Interviewer: One phenylalanine stands out at this site on Helicobacter TsaE, the tRNA threonylcarbamoyladenosine biosynthesis protein, because two helices of a 65-residue minibinder meet around its ring.

The target sequence is: MLDMQANLDQIDQVVLALEEYTQTLPCIFLLQGDLASGKTTLIQHYCKVLNAPLATSPTFTLLHVYQSPTLCIYHYDFYLKEVEELFTLGILEKLEQKGVHFIEWGGEALYSLLRSFGFDPFILSLKRTQHTCHYKLRHG

The starting binder is: SVKDPMLQAMRDILALGVGKGAITERQARETLDEMRAAAGRSVAERRALLIRLSHETFERIAARR

Predicted structure:
Amino acid sequence: MLDMQANLDQIDQVVLALEEYTQTLPCIFLLQGDLASGKTTLIQHYCKVLNAPLATSPTFTLLHVYQSPTLCIYHYDFYLKEVEELFTLGILEKLEQKGVHFIEWGGEALYSLLRSFGFDPFILSLKRTQHTCHYKLRHG
Amino acid sequence: SVKDPMLQAMRDILALGVGKGAITERQARETLDEMRAAAGRSVAERRALLIRLSHETFERIAARR
């Protein structure tokens, strides 16, 4: 599965490597990494490579939707959110929509919850060093 | 290992709802029966039902706060 190091100039190579895993939709990536690890930057480059500009103003601040001619890309930021809010904000309903879903700040509890609901999320770990980032994808 | 993870997830959520006083034991039993009745449906249909029932339960939990 994807396991690569890349600096910022090479981040589009990471985006292209992720395309192998998006052949079945919905596809869910749980992004893990510290602040400043580059999670948001990776998602922005993903949308740029796929020519997917922002499609809607968010109804709430935690979800941005991007639309290419062929693909919808969802970006969720759950920083400081409790699991119960995923239910009351209708997030699980959104995860059923066809498209690629990037979730920032999803922990092991969210992973386990999604699995128990029959979703099959990937975990994409980002570990930044001074000049490069290690991207590791796992499926369980 | 859990033999039916969706049904177990529903049980866990309903137990939380009962424990917080947001739903009754009878309401929990009725909701679980609805989930059991969907056993012959596709994975996607069962997931959608589980999501709806869970959302309703958490709304009731939130309303007590």

How do the two fit together?

Designer: Every structure and effect here comes from a prediction, and no binding has been measured. That ring is the target's F117, and binder helices 1 and 3 both lean on it. Nearby, the target offers more hydrophobic surface in F87, L92 and F119, along with the acidic E84, E93 and E96. Each candidate is made from the baseline, meaning the best design so far, and compared with it.

Interviewer: What does the replacement S54N do in the binder's helix 3?

Designer: Predicted affinity falls sharply. The small serine sits against the target's F87 and F117, and with asparagine the binder cannot be placed reliably. A larger polar group probably has too little room beside those rings.

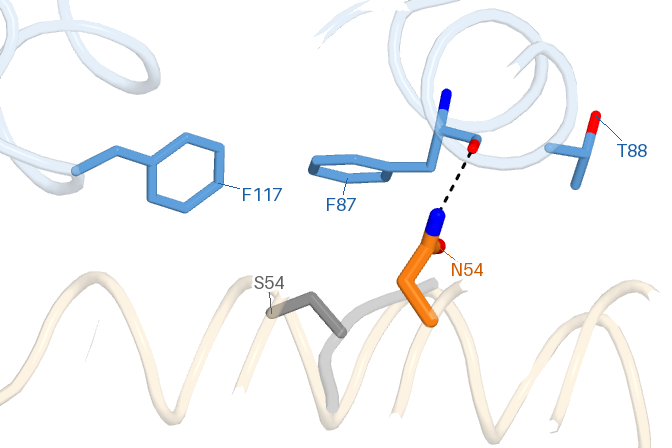
S54N near target F87, T88 and F117, with the old side chain gray, the new one orange and target residues blue. In every panel, a dashed line is a polar contact in that particular model; the text goes by what most predictions agree on, which may be fewer bonds.

Interviewer: And R47L, earlier in that helix?

Designer: It is predicted to be strongly deleterious. The arginine forms a salt bridge with target E96, lies against F117 and F119, and hydrogen bonds to the backbone of G118. With leucine, no dependable complex emerges. Leucine is hydrophobic but offers neither charge nor a side-chain hydrogen bond, which may explain the loss.

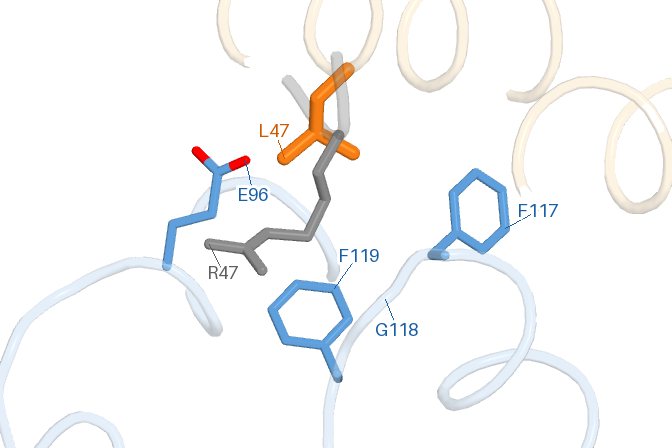
R47L beside target E96, F117, G118 and F119.

Interviewer: Suppose A9L, R47H and H55Y come together.

Designer: Predicted binding is greatly reduced. In the baseline, A9 on helix 1 touches target F117, while H55 on helix 3 rests on target F87 and hydrogen bonds to its backbone and to E93. The candidate's placement is uncertain. Histidine at 47, shorter and mostly neutral, is unlikely to preserve the salt bridge, but the added bulk at 9 or 55 could also contribute.

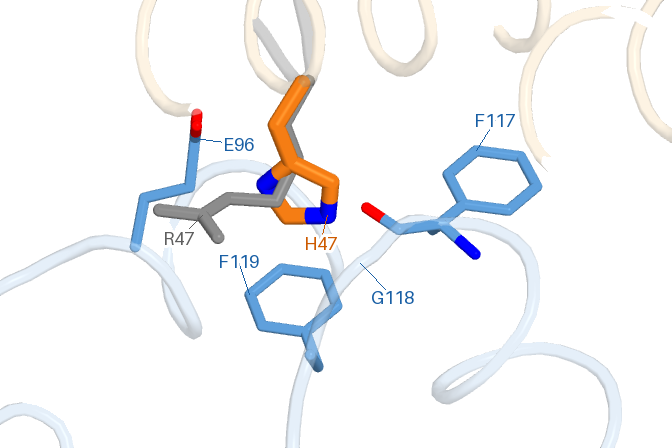
R47H laid onto the baseline pose, with target E96, F117, G118 and F119.

Interviewer: What about R47H with L50S and E59N, all on helix 3?

Designer: Predicted affinity decreases steeply, and there is no trustworthy arrangement to inspect. Besides losing the arginine, this candidate trades a leucine that covers part of target F117 for a small polar serine. Binder E59 only grazes target T88, so it seems the least likely cause, though the effects cannot be separated.

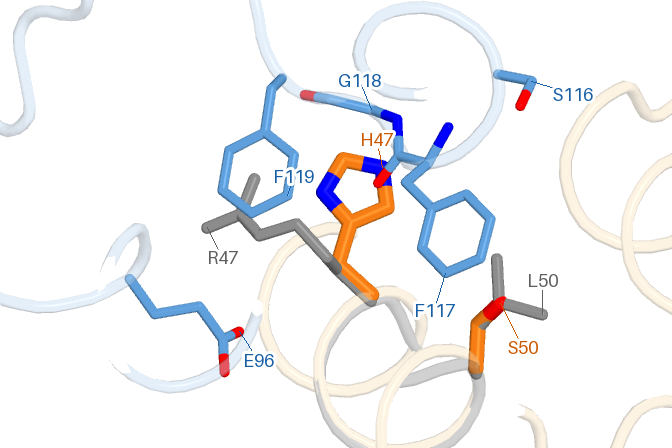
R47H and L50S laid onto the baseline pose, near target E96, S116, F117 and F119.

Interviewer: How does R47G fare alone?

Designer: Predicted binding is again much reduced. Glycine removes the side chain that reaches target E96 and the aromatic rings, and the binder finds no convincing position. Glycine also tends to destabilize helices, which may add to the cost.

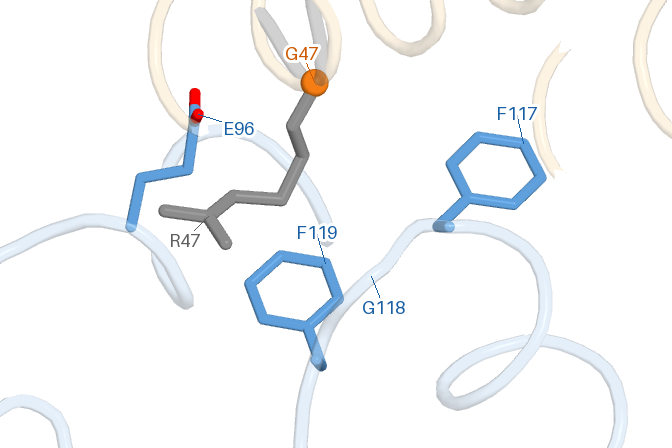
R47G laid onto the baseline pose, beside target E96, F117, G118 and F119.

Interviewer: Over on helix 1, what happens with I13V?

Designer: Predicted affinity falls, though less dramatically. Isoleucine touches both F87 and F117 on the target, whereas valine keeps no consistent contact. Being one carbon smaller apparently leaves it short of the rings.

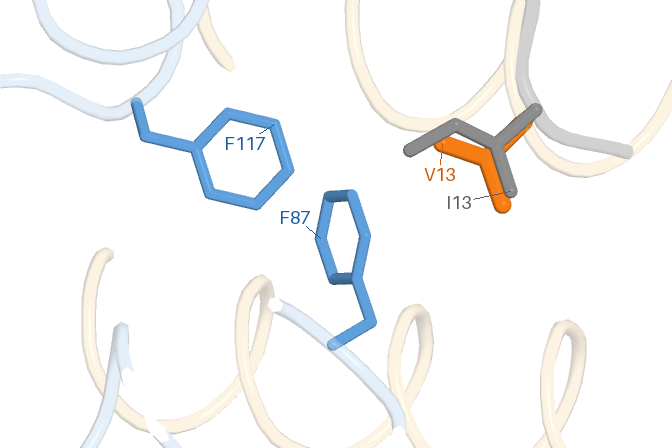
I13V with target F87 and F117.

Interviewer: And M6H, near the start of that helix?

Designer: That is predicted to be highly deleterious. The flexible methionine lies against target F117, and with histidine the docking becomes uncertain. A rigid ring may be unable to follow the same path.

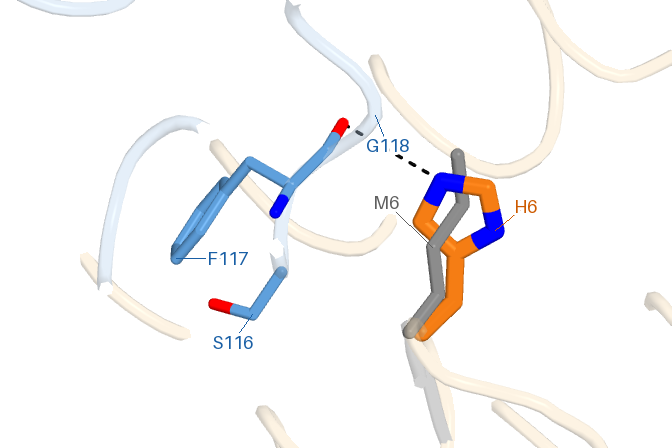
M6H near target S116, F117 and G118.

Interviewer: What comes of combining M6S, L50F and S54V?

Designer: There is a large decrease in predicted affinity. All three original residues touch target F117, and the candidate has no reliable bound structure. Serine shortens the reach at 6, while phenylalanine and valine add bulk at 50 and 54. The fit around the ring is plausibly disturbed, but no single replacement can be blamed.

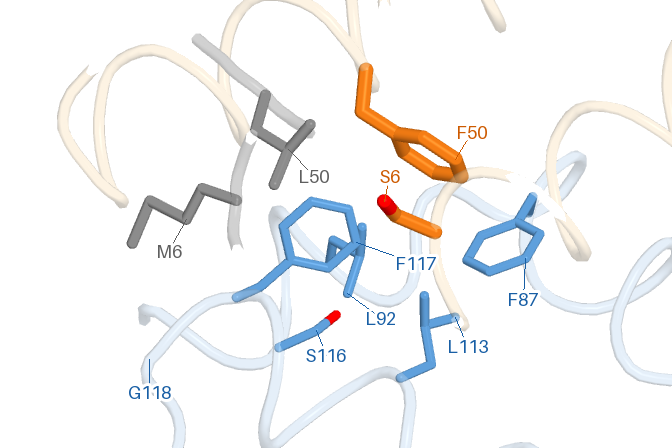
L50F and M6S among target F87, L92, L113, S116 and F117.

Interviewer: What does I51K do in helix 3?

Designer: Predicted binding is severely reduced. This isoleucine nestles among target L92, F117 and F119, and also touches E93 and E96. Lysine might seem a match for those glutamates, yet it gives no credible complex. The likely problem is burying a charge against hydrophobic surface.

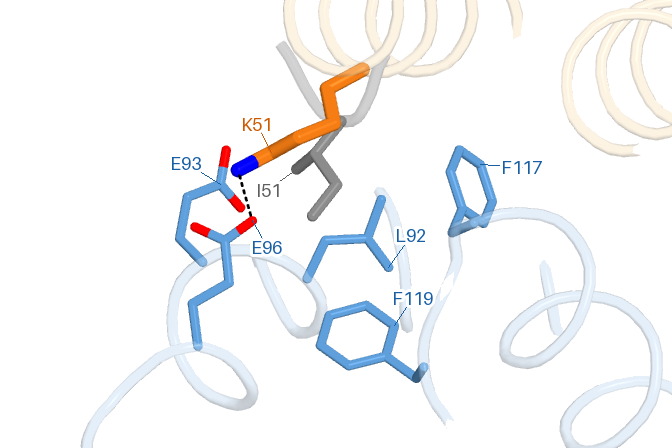
I51K with target L92, E93, E96, F117 and F119.

Interviewer: How about I13L?

Designer: Predicted affinity falls a long way. Isoleucine's contacts with target F87 and F117 give way to an unresolved placement. Leucine has the same size but branches differently, so, taken with valine, it suggests that both shape and reach matter here.

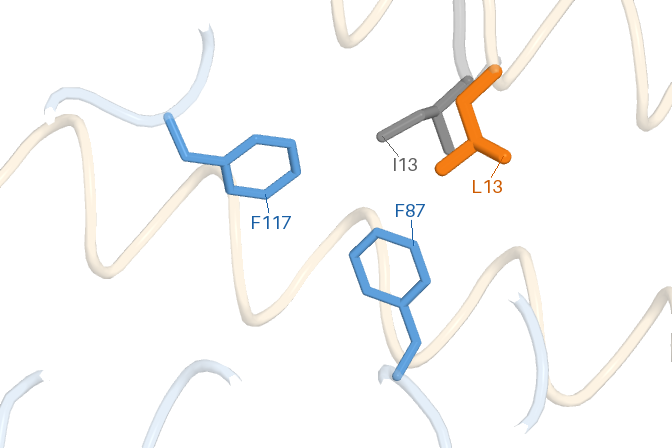
I13L beside target F87 and F117.

Interviewer: What is the effect of M6Y?

Designer: It is predicted to be very deleterious. Where methionine fits against target F117, tyrosine leaves the binder without a well-defined position. Aromatic rings can pack well together, but as with histidine, a ring seems to be a poor shape for this spot.

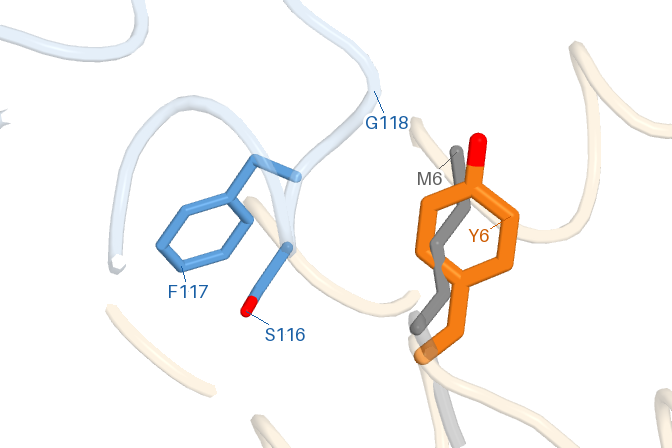
M6Y near target S116, F117 and G118.

Interviewer: And M6Q?

Designer: Predicted binding is greatly improved, and this candidate becomes the baseline. Glutamine keeps methionine's contact with target F117 and adds a hydrogen bond to that residue's backbone, while its own backbone bonds to the backbone of target S116. Elsewhere, binder R65 gains a salt bridge with target E84. Glutamine probably suits the position because it is slender and flexible like methionine, with an amide tip that can pair with exposed backbone.

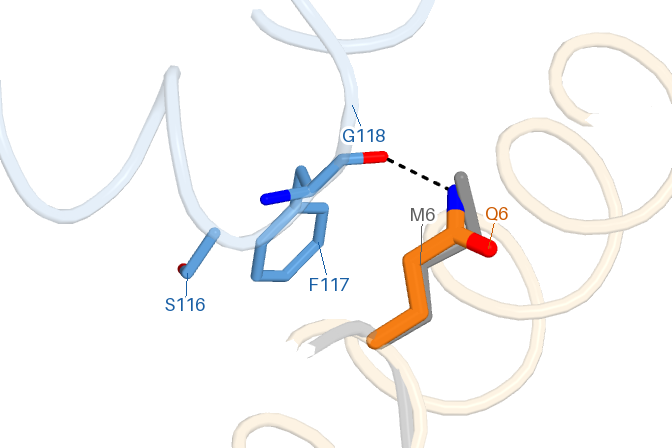
M6Q with target S116, F117 and G118.

Interviewer: With Q6 in place, what do R47Y, F58Y and E59K do?

Designer: Predicted affinity decreases heavily. In this baseline, helix 3 sets F58 against target E84 and F87, and E59 against T88, but the candidate's contacts cannot be read with confidence. Losing the salt bridge from R47 to target E96 would fit the earlier results, although this combination does not isolate it.

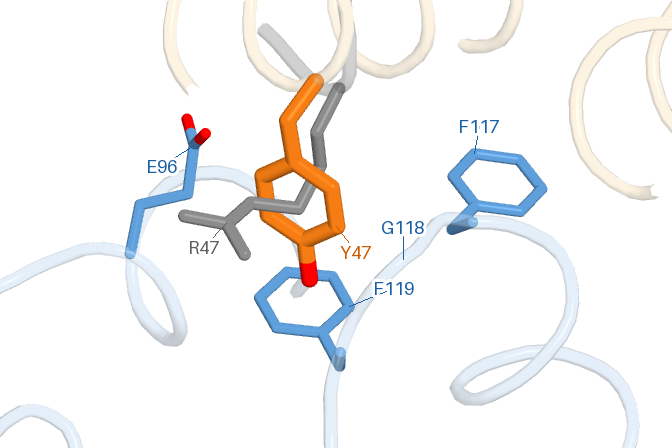
R47Y laid onto the baseline pose, near target E96, F117, G118 and F119.

Interviewer: What about I51V, H55K and F58Q?

Designer: Together they are predicted to be strongly deleterious, with no clear binding mode. Valine trims the side chain facing target L92 and F119, lysine replaces the ring that bonds to target F87 and E93, and glutamine removes an aromatic neighbour of F87. Any of these could matter.

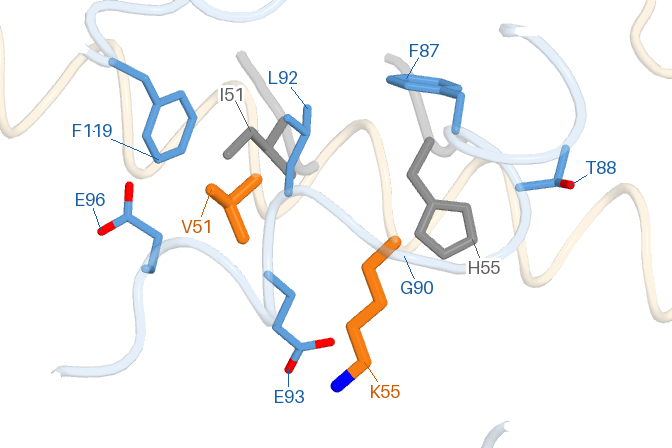
I51V and H55K among target F87, T88, L92, E93, E96 and F119.

Interviewer: And A48S, F58Y and E59L, along helix 3?

Designer: Predicted affinity rises, and all three join Q6 in the baseline. Alanine at 48 hardly reaches target E96, whereas serine hydrogen bonds to it. Tyrosine keeps phenylalanine's contacts with target E84 and F87, and leucine rests on T88 as glutamate does. Binder H55 also gains a hydrogen bond to the backbone of T88. The new bonds may help, as may removing a negative charge near an acidic surface, but the credit belongs to the set.

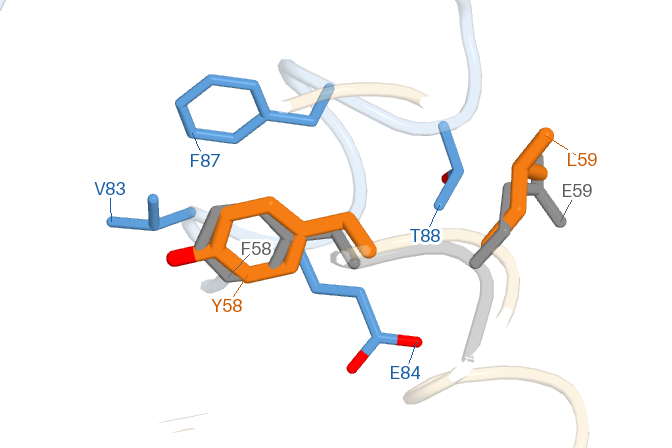
F58Y and E59L beside target V83, E84, F87 and T88.

Interviewer: What does H55R do on that baseline?

Designer: Predicted binding is essentially unchanged, so histidine stays. Arginine keeps the hydrogen bonds to the target backbone at F87 and T88 and turns the hydrogen bond with E93 into a salt bridge. It gives up histidine's close packing against those residues, however, and the gain and loss may cancel.

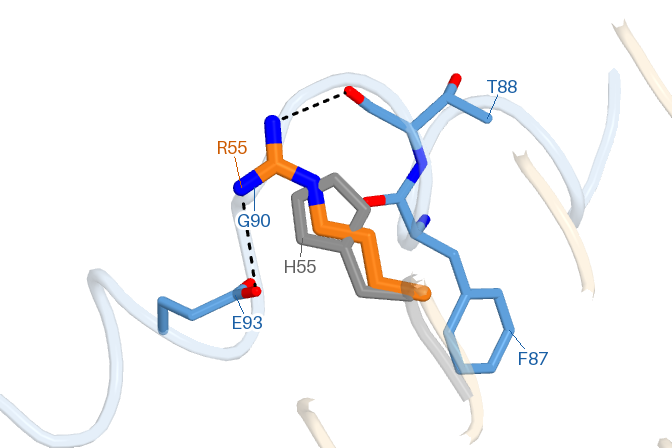
H55R with target F87, T88, G90 and E93.

Interviewer: Which design comes out best overall?

Designer: The one carrying M6Q, A48S, F58Y and E59L. Its predicted binding is greatly improved over the start, and its interface is modelled with confidence.

Its sequence is: SVKDPQLQAMRDILALGVGKGAITERQARETLDEMRAAAGRSVAERRSLLIRLSHETYLRIAARR

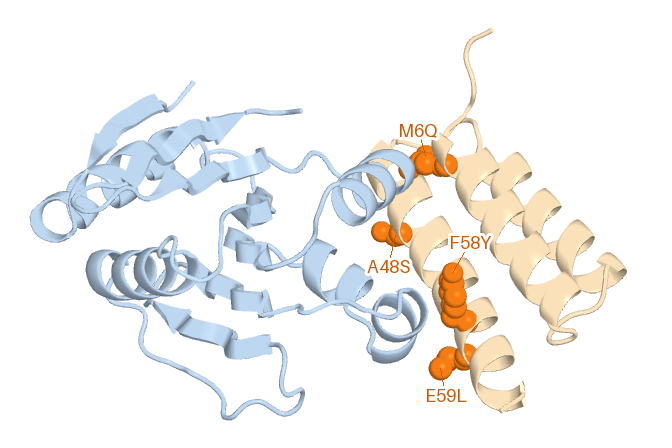
The whole final complex, with the target pale blue, the binder pale orange and side chains that differ from the start as orange spheres.

Interviewer: So what does this target want from a binder?

Designer: The predictions favor a close hydrophobic fit around target F117 and F87, with polar contacts at its edges. On the binder, that means isoleucine at 13 and 51 and a small serine at 54, with A9 and L50 completing the cover over F117. Position 47 favors arginine, which lies along the rings while pairing with target E96, and position 6 favors glutamine, which reaches the target backbone. At 55, histidine and arginine serve about equally. S48, Y58 and L59 are favored as a group.

The predictions disfavor rings at 6, a shorter or differently branched side chain at 13, loss of the arginine at 47, a positive charge at 51 and extra bulk at 54. Near these phenylalanines, even a conservative replacement can cost much of the predicted affinity.